The surface this nanobody covers on a putative N-acetyltransferase from Hamiltosporidium takes in the end of a helix, the loop and strand that follow it, a neighbouring loop and the tail of the chain. All structures and changes in binding described here are predictions, not measurements.

Target sequence: MEYENKIIFEHTSIKNILEMIKIDKLIYPLKYRKTFYGQLCNSQVKHGYLFLLDQKYIGCCSYEIDKECSNAYIMTFGIVNTFRRKGIGKICLEKLEKKLLNEFGIPIFRLHVQTSNSEALSFYKKNGYEVIKIEESYYRNILPKSAYFLEKSFLI

Starting nanobody: QVQLVESGGGLVQAGGSLRLSCTASGRVSGIRMNAWFRQAPGKEREFLATVLLLTDETYYMDSVKGRFTISRDKGKNTVYLQMDSLKPEDTAVYYCTALVKLGRYKKYWGQGTQVTVSS

The two are predicted to dock like this:
């Protein structure tokens, strides 16, 4: 299915941040702190998007750009379970990568995936991400504590 | 170990054109990407355009798309920014950058060149 022209990114702001919190609760078992969401409304280096399809919020993401503006760390990225079909996750990821290149000139994207999360690992690898290393004690409060560190570059 | 020198800035009337040049020297073989940024007085530095050296793909921020063109001359290690239909709000210091693979990626900045667009 071709959803590319139907998905709209809405930048996080005071007006919509509560919708992002609702979406994150549907996707993740962990609760992020208020300061995390506040930064997505006000920071020059931390940003968030809500994904809209047919006037419905279907997912969201957040990222941080590094001080050198050479890479972005994708802090969160997810699609609500009922919309996890027909390549929507891939479309949103590709749109995010293009926005980062177009808005900040950033060609390198990095993230962590918990080592037990084989579905997320498979998703990112199919989308051009490579495992760079395993960090054995990345997570503090969940098991396993280890994470894959993944990177994609448009420069290779 | 890469040095970037911008040139071509100056004063121009609204509606006019300028071509900026940025010449790289030093260990230039590792350059993977060139980009242009600008910074207006009292504002944050903003991205304008980039060229990926492996593929020659170019990308532009929306506000300059169609007016600005990034290009390069491999033989001279030079990247250009052609700026057409200039507006007073384009007044800024313009910086070129290179993203270089030297083991890890490292970003280099030029010193900048002033562009002033008068109405």
């Amino acid at each position: 299915m071709e959803y590319e022209n139907k998905i709209i990114f809405e930048h996080t702001s005071i007006k919509n941040i509560l919708e992002m919190i609702k979406i994150d609760k549907l996707i993740y078992p962990l609760k992020y702190r208020k300061t995390f969401y506040g930064q997505l409304c006000n920071s020059q280096v931390k940003h968030g998007y809500l994904f809209l399809l047919d006037q419905k919020y279907i997912g969201c993401c957040s990222y941080e750009i590094d001080k050198e503006c050479s890479n972005a760390y994708i802090m969160t990225f997810g699609i609500v379970n009922t919309f996890r079909r027909k390549g929507i996750g891939k479309i949103c990821l590709e749109k995010l990568e293009k926005k980062l290149l177009n808005e900040f000139g950033i060609p390198i994207f990095r993230l962590h995936v918990q080592t037990s999360n084989s579905e997320a690992l498979s998703f990112y690898k199919k989308n051009g991400y490579e495992v760079i290393k395993i960090e054995e004690s990345y997570y503090r409060n969940i098991l396993p504590k280890s994470a894959y560190f993944l990177e994609k570059s448009f420069l290779i | 170990q890469v040095q970037l020198v911008e040139s071509g800035g100056g004063l121009v009337q609204a509606g006019g054109s300028l071509r900026l040049s940025c010449t790289a020297s030093g260990r230039v073989s590792g350059i993977r990407m060139n980009a242009w940024f600008r910074q207006a007085p009292g504002k944050e530095r903003e991205f304008l355009a980039t060229v990926l050296l492996l593929t020659d793909e170019t990308y532009y921020m929306d506000s300059v798309k169609g007016r600005f063109t990034i290009s390069r001359d491999k033989g001279k290690n030079t990247v250009y920014l052609q700026m057409d239909s200039l507006k007073p709000e384009d007044t800024a210091v313009y910086y070129c950058t290179a993203l270089v693979k030297l083991g890890r990626y490292k970003k280099y900045w030029g010193q900048g060149t002033q562009v002033t667009v008068s109405s």

Residues are numbered sequentially along each chain, not by an antibody scheme. Every replacement is in the binder, and each step is made on the running best and compared with it.

If we make p.Tyr59Met+p.Tyr105Met, do we lose predicted affinity?

Result: Yes, it falls sharply. Beforehand, binder Tyr59 in CDR2 rests on target Leu101, and binder Tyr105 in CDR3 lies against target Ile108 and Leu155. With flexible methionines in place of both rings, no reliable pose emerges. Broad, rigid side chains may suit these hydrophobic spots, though we cannot tell which loss matters more.

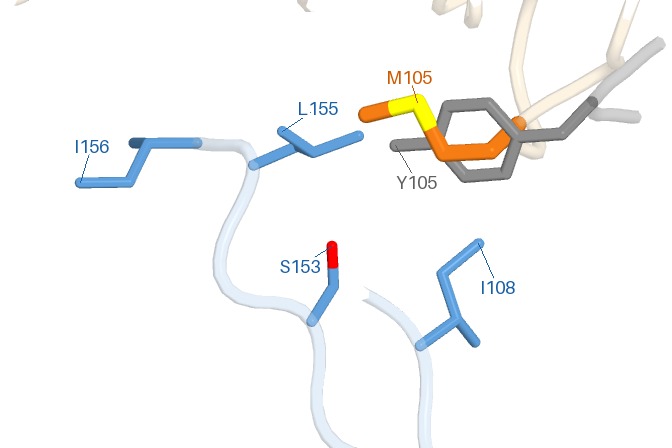
Binder p.Tyr105Met near target Ile108 and Leu155, with the old side chain gray, the new one orange and target residues blue. Dashes in these pictures mark polar contacts in a single prediction; a bond that most other predictions lack is treated as absent in the text.

What's the predicted binding verdict on p.Leu54Ile+p.Tyr105Met?

Result: Unfavorable, with weaker binding. Binder Leu54 in CDR2 grazes target Leu155 and Ile156, whereas isoleucine grazes only Leu155. Binder Met105 keeps both of the tyrosine's partners, and binder Met33 gains target Gly105, so the contacts hardly explain the decline. Since methionine at 105 allows a pose here, suspicion for the previous collapse leans toward p.Tyr59Met.

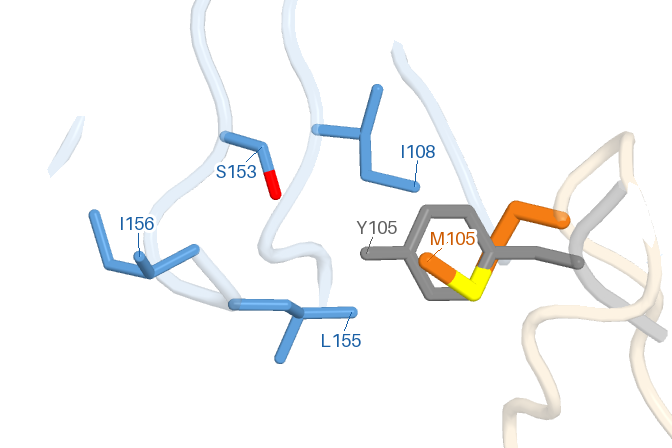
Binder p.Tyr105Met with target Ile108, Ser153, Leu155 and Ile156.

Would you kindly tell me whether p.Tyr59Trp+p.Leu99Val is predicted to improve on the running best?

Result: No, it is a long step backward. Binder Leu99 in CDR3 normally nestles against target Ser70, Pro107 and Leu155, but the variant has no dependable pose. Valine may be too short to reach them, or tryptophan too bulky for the tyrosine's place on target Leu101.

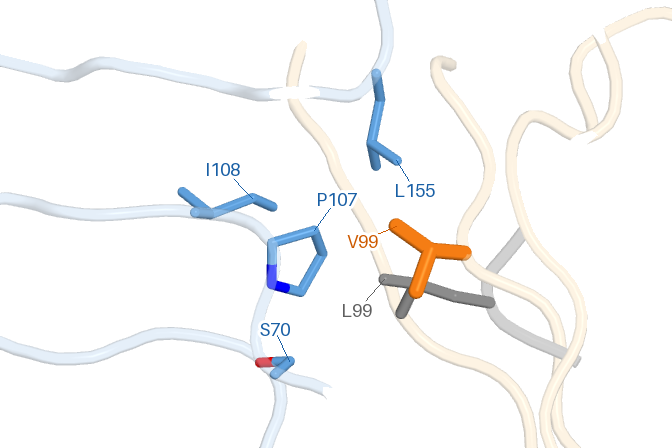
Binder p.Leu99Val with target Ser70, Pro107, Ile108 and Leu155.

After p.Leu52Phe+p.Tyr105Phe, is the binder expected to attach better than before?

Result: No, about as before. In CDR2, binder Leu52 only brushes target Phe154 and Leu155, while phenylalanine presses on both and on target Leu101. Binder Phe105 keeps the tyrosine's partners, suggesting that the hydroxyl is dispensable. Binder Arg104 also gains a salt bridge to target Glu151, and binder Lys107 settles on target Ser70. The extra contacts bring no net gain, and the starting design remains the running best.

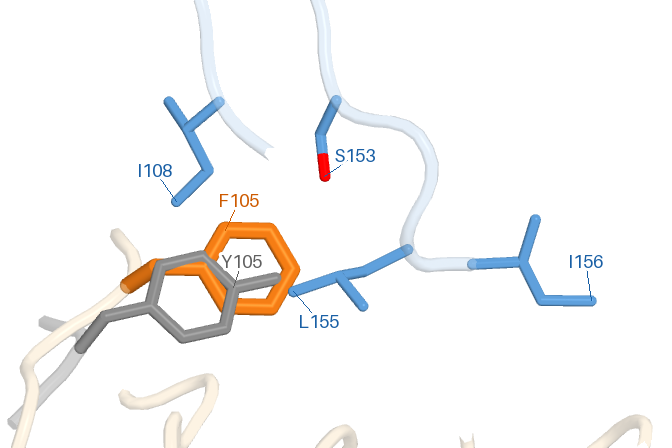
Binder p.Tyr105Phe with target Ile108, Ser153, Leu155 and Ile156.

If we make p.Leu53Val+p.Arg104Asp, does modelled affinity drop?

Result: No, it rises, and both replacements are carried forward. Binder position 53 in CDR2 has no lasting contact with either side chain. In CDR3, binder Arg104 also lacks a steady partner, but aspartate forms a salt bridge with target Arg110. Putting a negative charge beside that positive one is the likely benefit, although the valine may contribute indirectly.

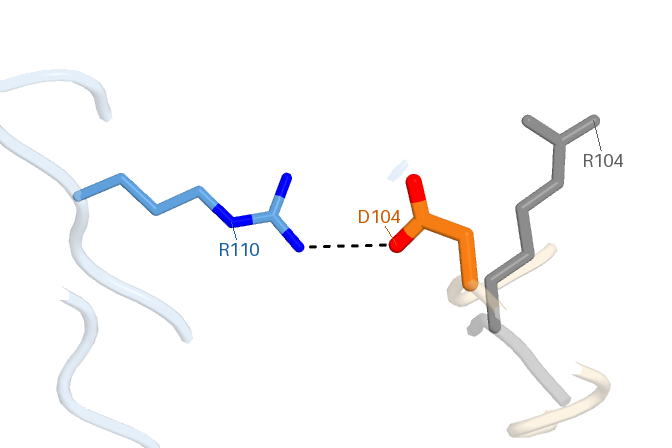
Binder p.Arg104Asp with target Arg110.

How does the computed binding verdict come out for p.Leu99Ala+p.Tyr105Phe?

Result: Strongly unfavorable, with much weaker binding. No convincing pose remains. Phenylalanine at binder position 105 has already proved able to cover target Ile108 and Leu155, so alanine is the likelier cause. Its lone methyl group probably cannot fill the leucine's space against target Ser70, Pro107 and Leu155.

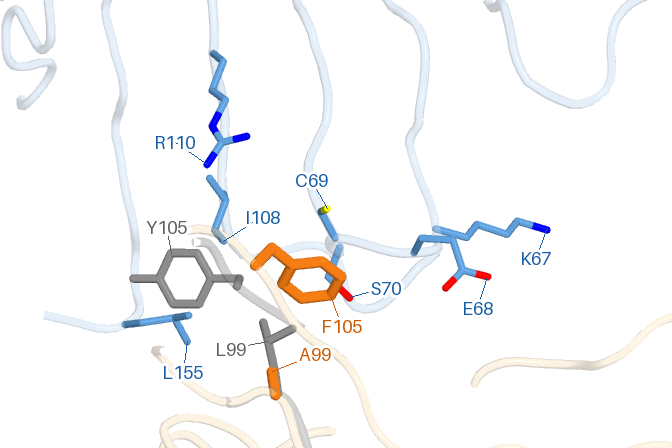
Binder p.Leu99Ala+p.Tyr105Phe, laid onto the earlier design's pose, with target Ser70, Ile108 and Leu155.

Would you let me know whether p.Leu54Met+p.Lys107Ser is a predicted improvement on the running best?

Result: No, it is a step backward. In the running best, binder Leu54 sits against target Ile156; methionine gives that up and merely skims target Leu155. In CDR3, binder Lys107 lightly touches target Lys67, Glu68 and Ser70, while serine lies against Glu68. Losing either the hydrophobic contact or a positive charge near that glutamate could account for the decline.

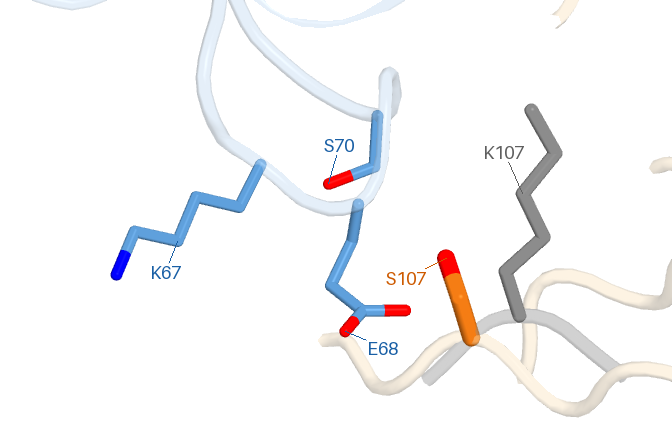
Binder p.Lys107Ser with target Lys67, Glu68 and Ser70.

Could you say whether the modelled binder attaches better after p.Arg32Lys+p.Asp104Ser?

Result: No, it attaches less well. In CDR1, lysine at binder position 32 leans on target Leu155 just as arginine does. Binder Ser104, short and uncharged, loses the salt bridge to target Arg110, and a new contact between binder Tyr105 and target Ser153 does not make up the difference. This supports the inference that the aspartate's charge is useful.

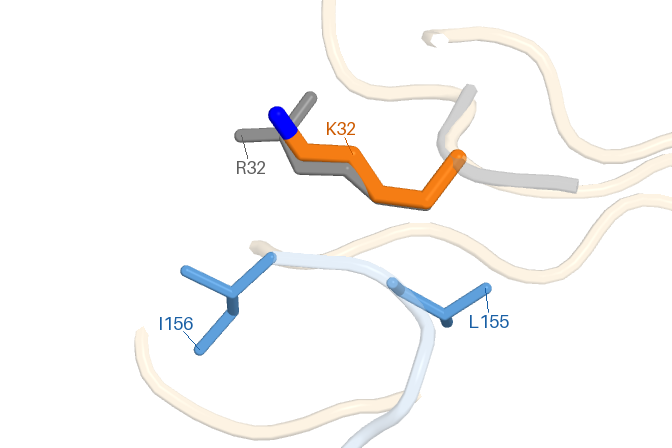
Binder p.Arg32Lys with target Leu155 and Ile156.

If we make p.Arg32Asn+p.Tyr105Phe, do we expect to lose affinity?

Result: Yes, a great deal. The variant finds no trustworthy pose, so the contacts of both residues with target Leu155 are in doubt. Asparagine may be too short to offer the hydrocarbon stretch that arginine and lysine lay against that leucine. However, p.Tyr105Phe has now accompanied two collapses and cannot be cleared entirely.

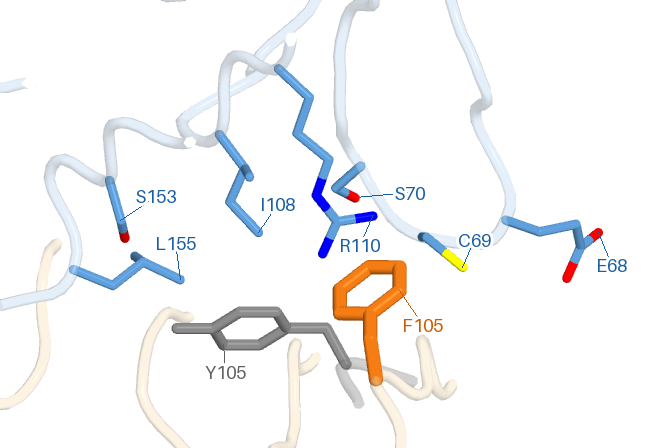
Binder p.Tyr105Phe, laid onto the earlier design's pose, with target Ile108, Arg110 and Leu155.

What verdict do the binding predictions give on p.Leu99Phe+p.Lys107Arg?

Result: Unfavorable, as binding weakens. Binder Phe99 touches the same target residues as the leucine, and binder Arg107 trades lysine's light contacts for hydrogen bonds to the backbone of target Cys69 and Gly105. Yet the salt bridge between binder Asp104 and target Arg110 disappears. Perhaps the larger ring nudges CDR3 out of position.

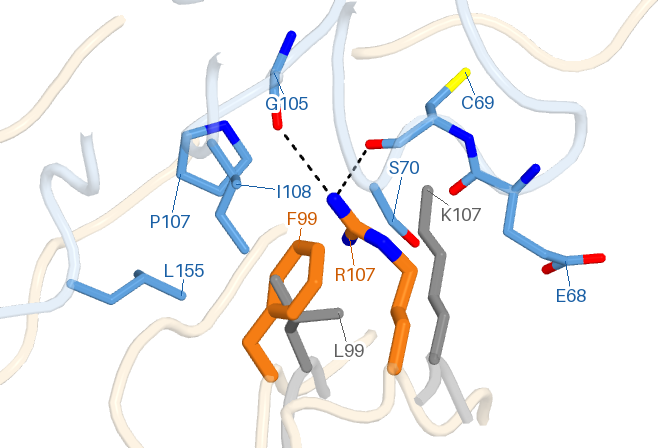
Binder p.Leu99Phe+p.Lys107Arg with target Cys69, Ser70, Gly105, Pro107 and Leu155.

Would you kindly say whether p.Arg32Glu+p.Leu54Ala is predicted to beat the running best?

Result: No, it falls far behind, with no reliable pose. Binder Arg32 and Leu54 normally rest on target Leu155 and Ile156, respectively, at the end of the chain. Glutamate may be repelled by the terminal carboxylate, and alanine removes most of the side chain that meets Ile156. Either could be responsible.

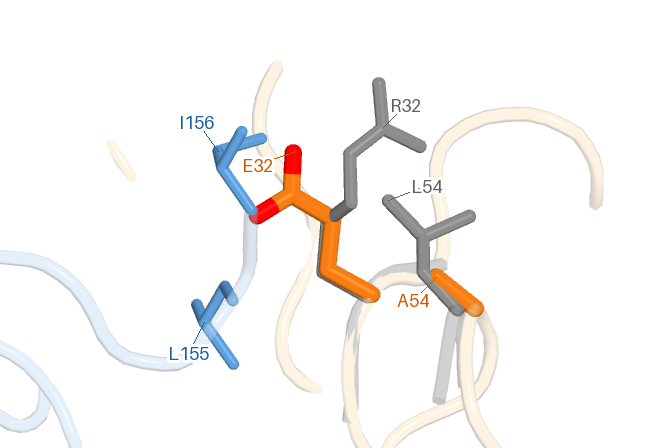
Binder p.Arg32Glu+p.Leu54Ala, laid onto the earlier design's pose, with target Leu155 and Ile156.

After p.Leu52Tyr+p.Leu54Ala, is the binder predicted to hold the target better?

Result: No, far less well. Again the pose is unresolved. Binder Leu52 only brushes target Phe154 and Leu155, and a phenylalanine ring fits there, but tyrosine adds a hydroxyl that may be costly to bury. The recurrence of p.Leu54Ala also hints that the leucine against target Ile156 matters.

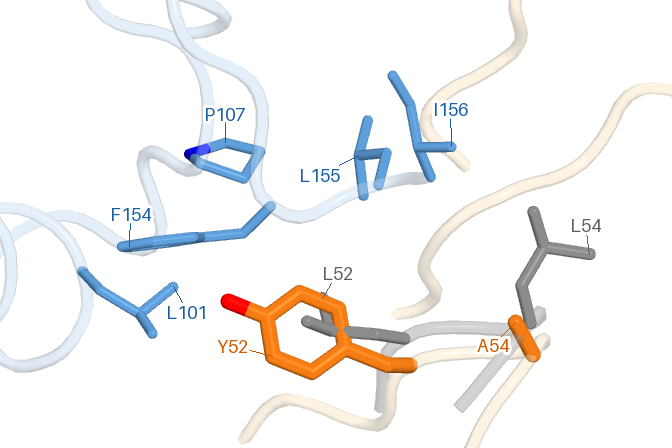
Binder p.Leu52Tyr+p.Leu54Ala with target Leu101, Phe154, Leu155 and Ile156.

If we make p.Thr55Ser+p.Lys107Arg, does computed affinity suffer?

Result: No, we gain affinity, and both replacements join the running best. Binder position 55 in CDR2 has no steady partner before or after. Where lysine only grazes the target loop, binder Arg107 hydrogen-bonds to the backbone of target Glu68 and Cys69, and its own backbone also bonds to Glu68. Binder Met33 picks up target Gly105. Arginine's several hydrogen-bond donors plausibly suit this loop, which would point to p.Leu99Phe as the trouble in their earlier pairing.

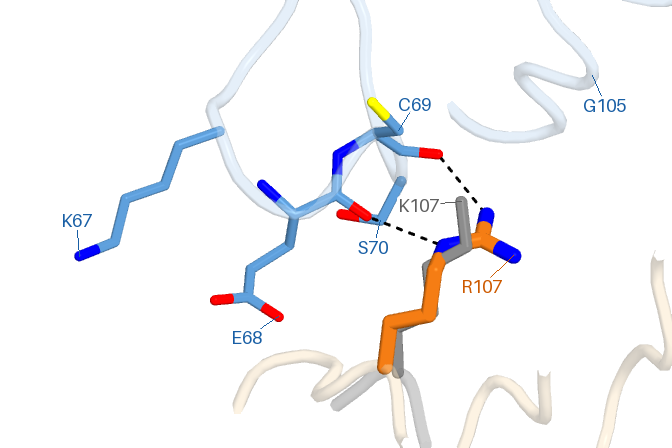
Binder p.Lys107Arg with target Lys67, Glu68, Cys69 and Ser70.

What's the expected binding verdict on p.Leu99Gln+p.Arg107Gln?

Result: Very unfavorable, with far weaker binding. No credible pose survives. Binder Leu99, now resting on target Ser70, becomes polar, while binder position 107 loses the charged group that reaches toward target Glu68 and Cys69. Two CDR3 supports change at once, so neither can take the blame alone.

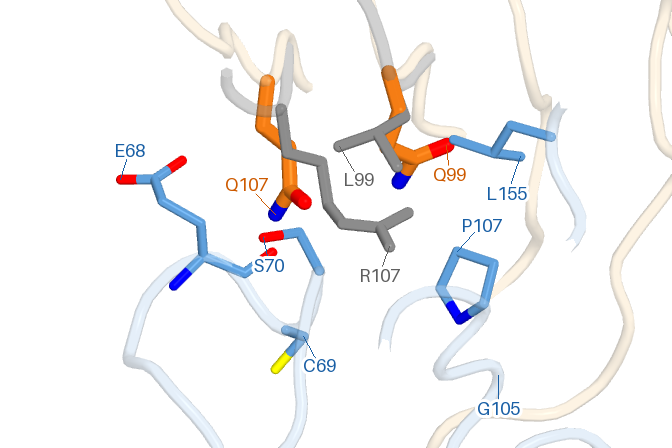
Binder p.Leu99Gln+p.Arg107Gln, laid onto the earlier design's pose, with target Glu68, Cys69 and Ser70.

Would you be so kind as to say whether p.Arg32Gln+p.Met33Ala is predicted to improve on the running best?

Result: Yes, it is an improvement, and both replacements are kept. Binder Gln32 stays against target Leu155, so that contact needs no positive charge. Next to it in CDR1, binder Met33 covers target Gly105, Pro107 and Leu155, whereas alanine just grazes Leu155. The contacts do not explain this gain, though the smaller side chains might relieve crowding.

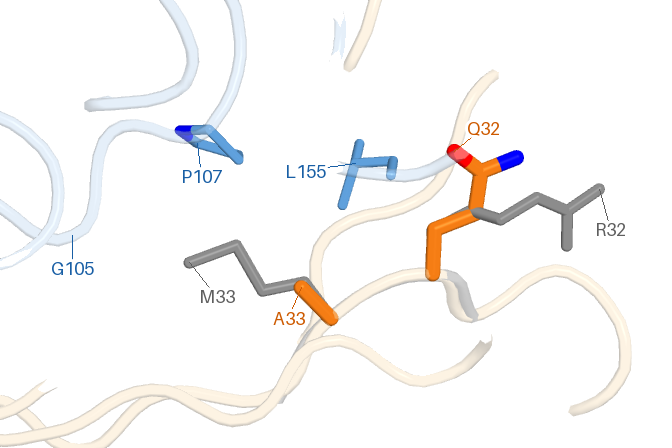
Binder p.Arg32Gln+p.Met33Ala with target Gly105, Pro107 and Leu155.

Could you tell me whether, after p.Leu52Gly+p.Tyr105Gln, the binder is expected to attach better?

Result: No, much less well. Glycine gives up binder Leu52's contact with target Phe154 and only skims target Leu155. Binder Gln105 keeps target Ile108 and hydrogen-bonds to target Arg110, but loses Leu155. The pose shifts, and binder Gln32, Phe47 and Leu54 part from target Leu155, Glu103 and Ile156, respectively. Binder Phe37 meets target Phe104, and binder Ser55 and Arg107 gain hydrogen bonds to the target backbone, but these apparently cannot replace the lost hydrophobic packing.

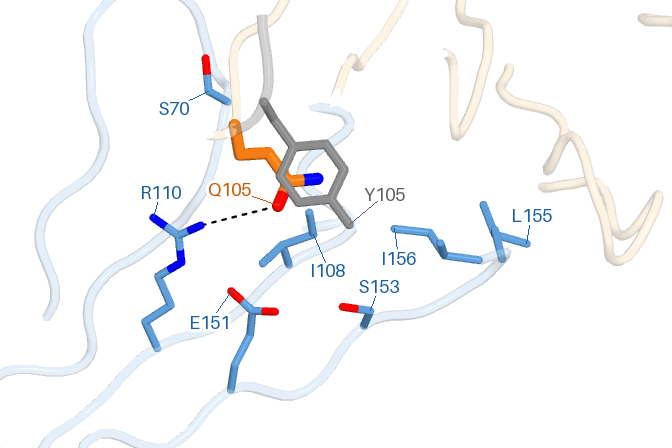
Binder p.Tyr105Gln with target Ile108, Arg110 and Leu155.

The best design overall carries p.Arg32Gln+p.Met33Ala+p.Leu53Val+p.Thr55Ser+p.Arg104Asp+p.Lys107Arg. It is predicted to bind far better than the starting nanobody, with a confidently modelled interface.

Final nanobody: QVQLVESGGGLVQAGGSLRLSCTASGRVSGIQANAWFRQAPGKEREFLATVLVLSDETYYMDSVKGRFTISRDKGKNTVYLQMDSLKPEDTAVYYCTALVKLGDYKRYWGQGTQVTVSS

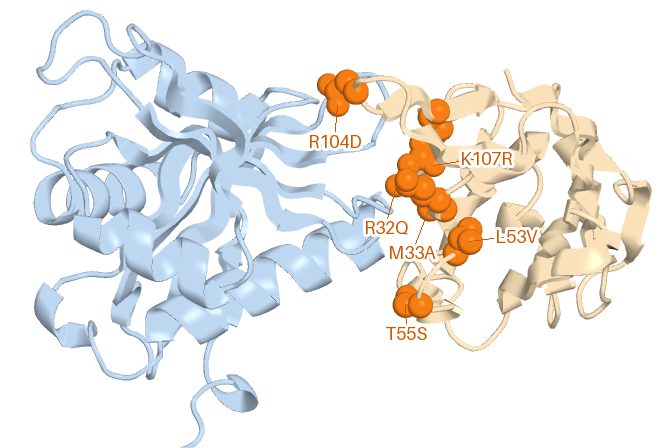
The whole final complex, with the target pale blue, the binder pale orange and side chains that differ from the start as orange spheres.

The predictions favor hydrophobic cover for the target's tail and nearby strand: binder Leu52 on target Phe154, binder Leu54 on target Ile156, and binder Tyr105 on target Ile108 and Leu155. They also favor keeping binder Leu99 against target Ser70 and binder Tyr59 against target Leu101 and Asn102. The framework helps too, with binder Phe47 spanning target Asn102 to Gly105, binder Phe37 on target Cys69, and binder Met61 sharing a backbone hydrogen bond with target Asn102.

Around this core, the predictions favor aspartate at binder position 104 for target Arg110 and arginine at binder position 107 for the backbone of target Glu68 and Cys69. In CDR1, they favor neutral Gln32 on target Leu155, paired with small Ala33.

They discourage replacing binder Tyr59, Leu54 or Leu99, putting asparagine or glutamate at binder position 32, and stripping the hydrophobic bulk from binder positions 52 and 105 together. Because replacements come in pairs, each single-position lesson is an inference, and additional contacts alone do not ensure better predicted binding.